Biochemist: The target is Bacillus DNA polymerase I, possibly just one domain of it: MKMAVYIQQELRWLAIVTQEPVLIEAFKKGLDVHSQITCQIKGFTYNLFEDIRNYKRETLKETQHHIQQLINKWSDTPECLYILKIYNMKELNSTTIPSLANAFESLRKEMKSIVFGKGIAELKSHSKQGNLSV

The starting design is a 69-residue minibinder: STELLERILRRLERAKKKFVPRAKRILARIKASGDPERYERAKEYFNEIHLMFLRFGAYLRELIKRARQ

Modelled complex:
Amino acid sequence: MKMAVYIQQELRWLAIVTQEPVLIEAFKKGLDVHSQITCQIKGFTYNLFEDIRNYKRETLKETQHHIQQLINKWSDTPECLYILKIYNMKELNSTTIPSLANAFESLRKEMKSIVFGKGIAELKSHSKQGNLSV
Amino acid sequence: STELLERILRRLERAKKKFVPRAKRILARIKASGDPERYERAKEYFNEIHLMFLRFGAYLRELIKRARQ
């Protein structure tokens, strides 16, 4: 089953039918909508969340270089200090960035899993409520 | 903060309130035209859309519930 692809198409539908500016802008800019919603709920900054969640881990050299770039970009920002406080971390470094990336992916996956778990099962049980007729 | 999710839910419910009576009016017109195959196909099409409204309504309510915990 390609449930992840199915959810992405349905989130486009949700943006269209609600005309919600946050969702529409996310799709126009090619943002990850699950991450955008997660950030809105948690009060996290989207670009920081995605930069950390997607840090490069293809080669050791690229990983070390990219981690240093993330440290330089974010370390003294209010956005980062907020996240460090929440996760009880002193600083961004080669240990905390991978740890935050794992935590951020877990948050994003939790938001996605709600649709696959309860929502689908509940919609099947409510099929009688969805019957339109005249 | 749950403000975004609550706004999306309100917008979804508003769109459903507009969709349902419009879909019923279209189905009634098709039924009156005396084409039962077209009526059943249109009913299936609109029912799938109605189920999408219900599914996302449940999804958003669950997200709001979890965010409040």

Where does it sit?

Structural biologist: Its two helices cover a largely hydrophobic, helical surface that includes the target's acidic E10, and reach its E20 loop and C-terminal tail. All structures and outcomes here come from computation, not measurement.

Biochemist: The first mutant carries the binder swaps L5M, L27I and Y59R. What happens?

Structural biologist: L5 touches target I41, L27 target L132, and Y59 target I114 and V115. Predicted affinity is far lower, with no reliable placement of the binder. A charge against that hydrophobic pair may be costly, but no swap is isolated.

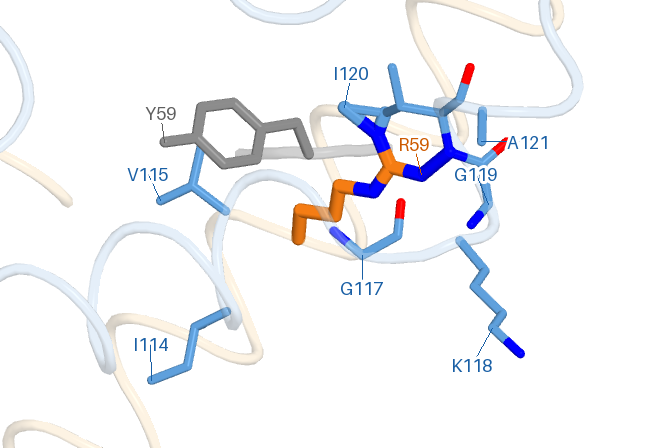
Y59R near target I114 and V115, with the old side chain gray, the new one orange and target residues blue. Here and below, any dashes link polar atoms that lie close in one sampled model; only those that persist from model to model count as bonds in the text.

Biochemist: And F46M, in helix 2?

Structural biologist: F46 only grazes target L132. Predicted binding is about the same. Methionine is equally peripheral, and the parent sequence, our best so far, stays.

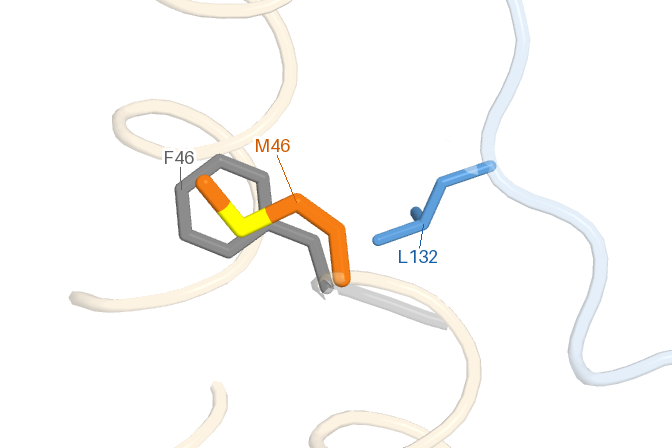
F46M beside target L132.

Biochemist: What about A23L, F53L and R55M together?

Structural biologist: A23 brushes target L132, and F53 rests on target W13 and V17. R55 hydrogen-bonds to the target's Y6, pairs with its E10 and touches its I120. The mutant is predicted to bind far more weakly. L23 packs against target L132, but L53 loses target V17, and M55 shifts to target G119, E122 and L123. Lost aromatic packing and charge pairing may both matter.

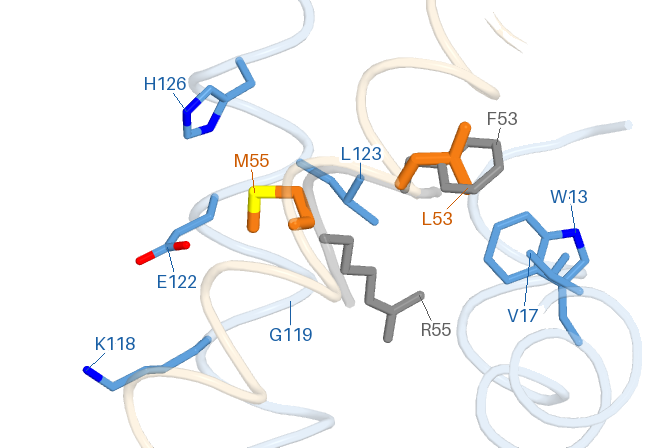
R55M and F53L with target W13, V17, G119, E122 and L123.

Biochemist: What does L12F do in helix 1?

Structural biologist: L12 lies against target W13 and T18. The swap is predicted to weaken binding greatly. The ring reaches target L14, but binder F56 loses that contact and binder R11 loses a hydrogen bond to target T18, suggesting that the bulk displaces its neighbors.

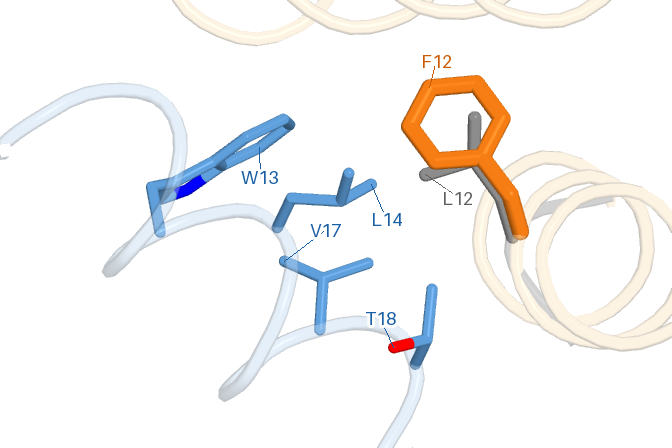
L12F among target W13, L14, V17 and T18.

Biochemist: How about L4F, F19M and L63E?

Structural biologist: L4 contacts target E20, V22 and Q40, F19 target L132, and L63 target M111 and I114. Predicted affinity is much lower, and no dependable complex emerges. Glutamate in hydrophobic surroundings is a plausible cause, though this mutant cannot separate the three.

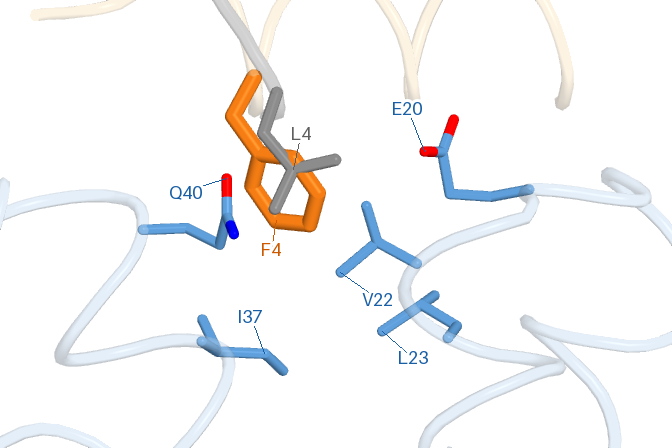
L4F with target E20, V22, L23, I37 and Q40.

Biochemist: And L4R alone?

Structural biologist: It replaces the same leucine by target E20, V22 and Q40, and is predicted to weaken binding severely. The binder finds no clear position. Despite the nearby glutamate, this spot seems to need nonpolar packing.

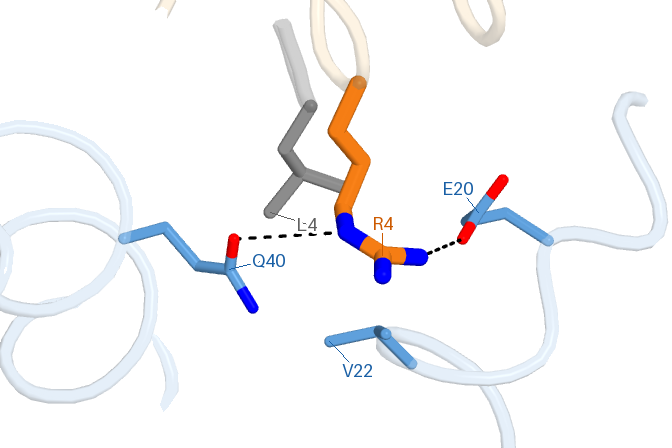
L4R near target E20, V22 and Q40.

Biochemist: What happens with L63T?

Structural biologist: L63 sits on target M111 and I114. Predicted affinity hardly changes, so the parent sequence stands. Threonine merely skims target I41 and M111, suggesting that the leucine's packing is dispensable.

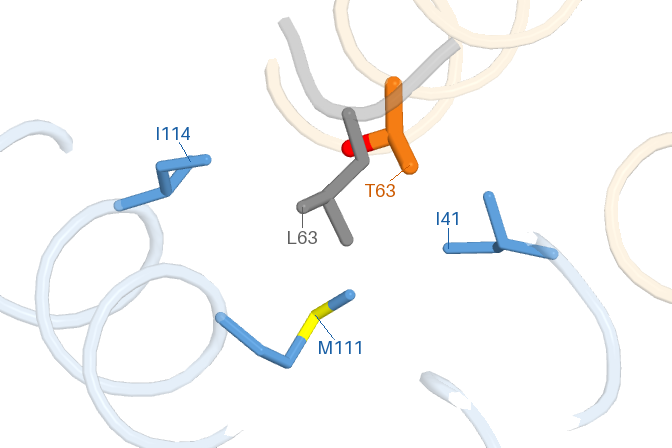
L63T with target I41, M111 and I114.

Biochemist: And R66A, near the end of helix 2?

Structural biologist: R66 forms a salt bridge with target E110 and leans on target I114. The mutant is predicted to bind about as tightly, and is not kept. Alanine loses the bridge, which may be worth little at an edge where water competes.

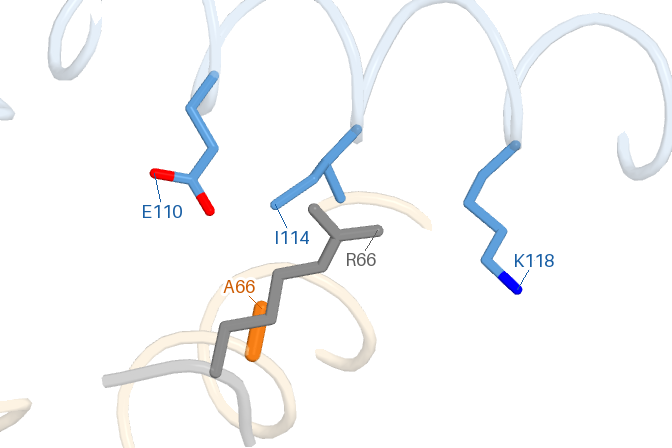
R66A near target E110, I114 and K118.

Biochemist: What about R7M, in helix 1?

Structural biologist: R7 makes a salt bridge with target E20. Predicted affinity is far lower, with no trustworthy binding arrangement. Methionine is long but uncharged, so this charge pair appears important.

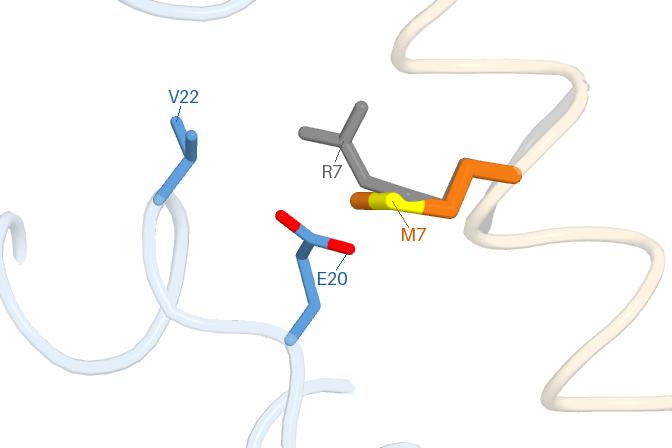
R7M overlaid on the parent's pose, beside target E20 and V22.

Biochemist: How does Y59W fare?

Structural biologist: Y59 lies on target I114 and V115. This mutant is predicted to bind more tightly and becomes the parent sequence. Tryptophan keeps both contacts and adds target L11 and M111, its larger ring probably filling the hydrophobic space between target helices.

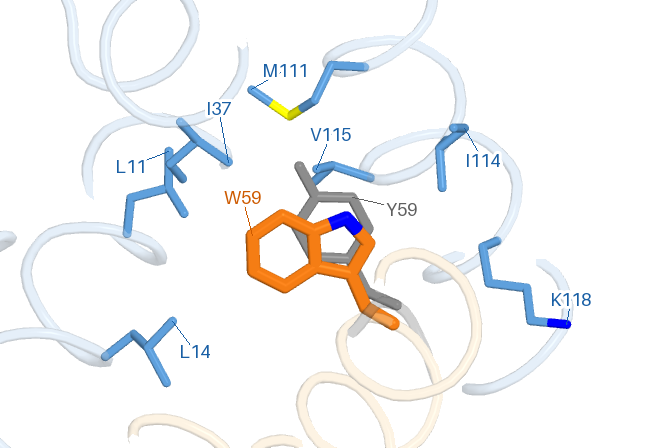
Y59W among target L11, M111, I114 and V115.

Biochemist: What does H50Y do on that background?

Structural biologist: H50 touches target G130 and L132, hydrogen-bonding to the glycine's backbone. Predicted binding is essentially unchanged, and histidine stays. Tyrosine keeps the packing without the hydrogen bond, which therefore looks expendable.

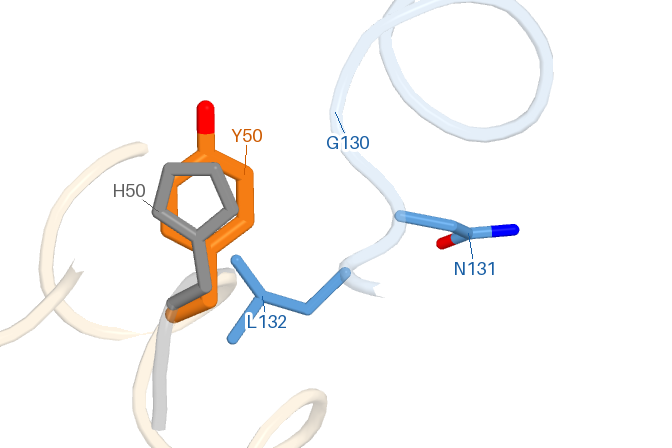
H50Y beside target G130, N131 and L132.

Biochemist: And F56M?

Structural biologist: F56 covers target E10, W13 and L14. Predicted affinity stays level, so the parent sequence is retained. Methionine reaches the same residues, suggesting that a flexible hydrophobic chain can stand in for the ring.

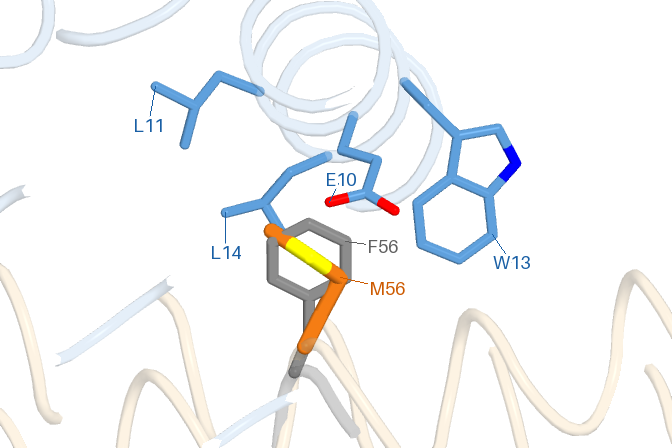
F56M with target E10, L11, W13 and L14.

Biochemist: What about L4A, L27K and K31L?

Structural biologist: L4 meets target E20, V22 and Q40, L27 touches target L132, and K31 hydrogen-bonds to the backbone of target V134. Together the swaps are predicted to weaken binding. A4 scarcely reaches target Q40, K27 moves to target V134, and L31 has no stable contact. Either lost packing at position 4 or a looser hold on the tail could explain it.

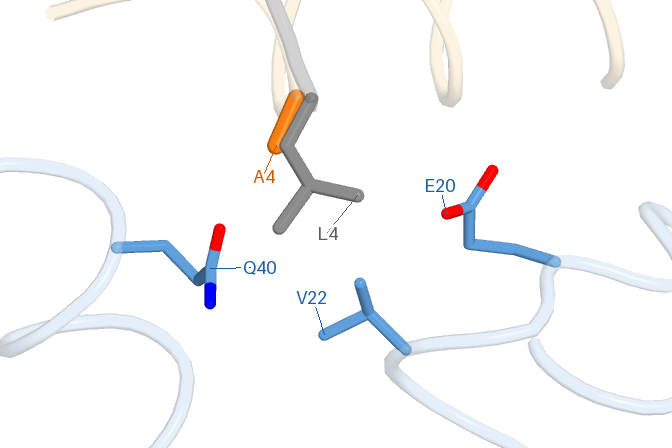
L4A near target E20, V22 and Q40.

Biochemist: And L4F by itself?

Structural biologist: Again the leucine starts against target E20, V22 and Q40. Predicted affinity is higher, and F4 joins W59 in the parent sequence. The ring keeps those partners and adds target I37, probably filling the site better. The earlier triple containing L4F thus likely suffered from its other swaps, although its parent differed.

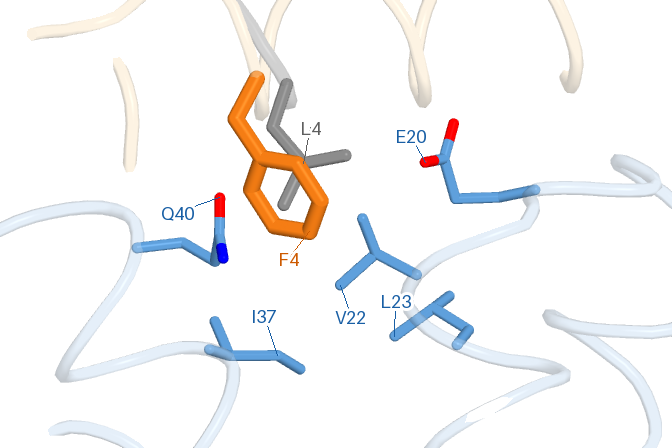
L4F among target E20, V22, L23, I37 and Q40.

Biochemist: What does F53I do?

Structural biologist: F53 rests on target W13 and V17. The mutant is predicted to bind much more weakly. Isoleucine makes no lasting target contact, and binder L12 also loses target W13. A shorter, branched chain apparently cannot match the ring's reach, consistent with the mutant containing F53L.

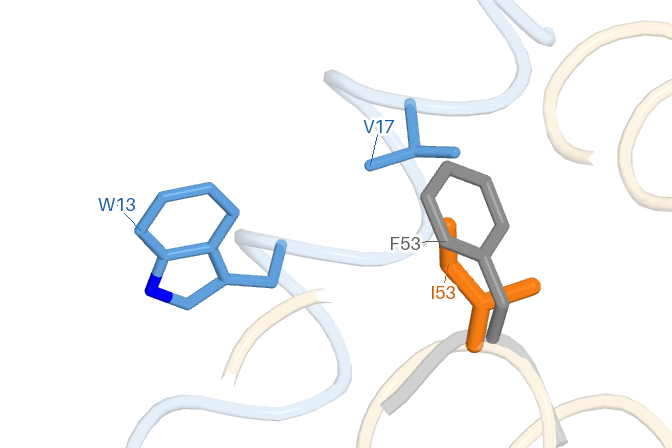
F53I beside target W13 and V17.

Biochemist: How about Y39F, M52R and F56M?

Structural biologist: Y39 touches target V134 and hydrogen-bonds to its backbone. M52 contacts target E10 and W13, as does F56, which also reaches target L11 and L14. The combination is predicted to strengthen binding, and all three are kept. R52 forms a salt bridge with target E10 while still touching W13, F39 retains packing without the hydrogen bond, and M56 holds most of the ring's contacts. With F56M neutral earlier, the new bridge is a plausible reason, but neither M52R nor Y39F is isolated.

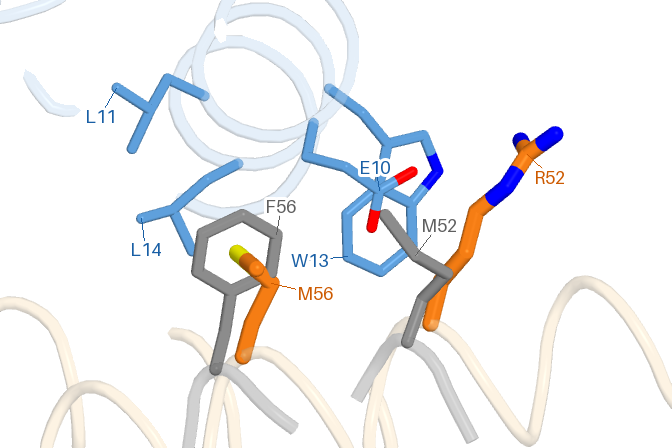
F56M and M52R with target E10, L11, W13 and L14.

Biochemist: Which design is best overall?

Structural biologist: The one carrying L4F, Y39F, M52R, F56M and Y59W, predicted to bind far more tightly than the start, in a confidently modelled complex: STEFLERILRRLERAKKKFVPRAKRILARIKASGDPERFERAKEYFNEIHLRFLRMGAWLRELIKRARQ

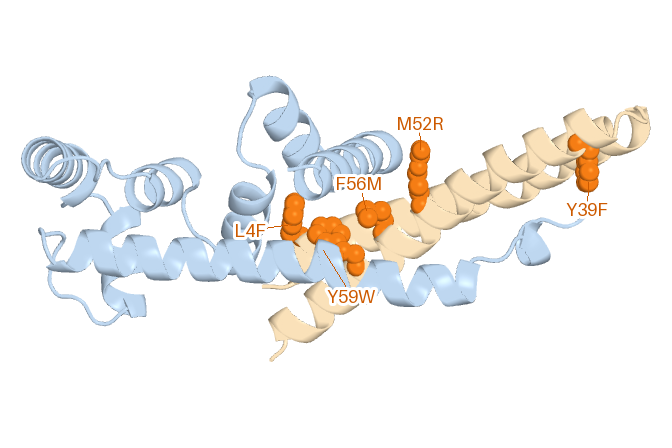
The final complex, with the target pale blue, the binder pale orange and side chains that differ from the start as orange spheres.

Biochemist: So what does this target want from a binder?

Structural biologist: The predictions favor aromatic anchors at three binder positions: phenylalanine at 4 against target V22 and I37, phenylalanine at 53 on target W13 and V17, and tryptophan at 59 between target L11 and M111. They also favor arginine at 7 facing target E20 and, less certainly, at 52 and 55 facing target E10. Binder position 56 accepts phenylalanine or methionine, while 46, 50, 63 and 66 each tolerate a swap.

They argue against enlarging binder L12 to phenylalanine, shortening F53, neutralizing R7 or putting arginine at 4. Charges at 59 and 63 and alanine at 4 also look risky, though that evidence comes only from combined swaps.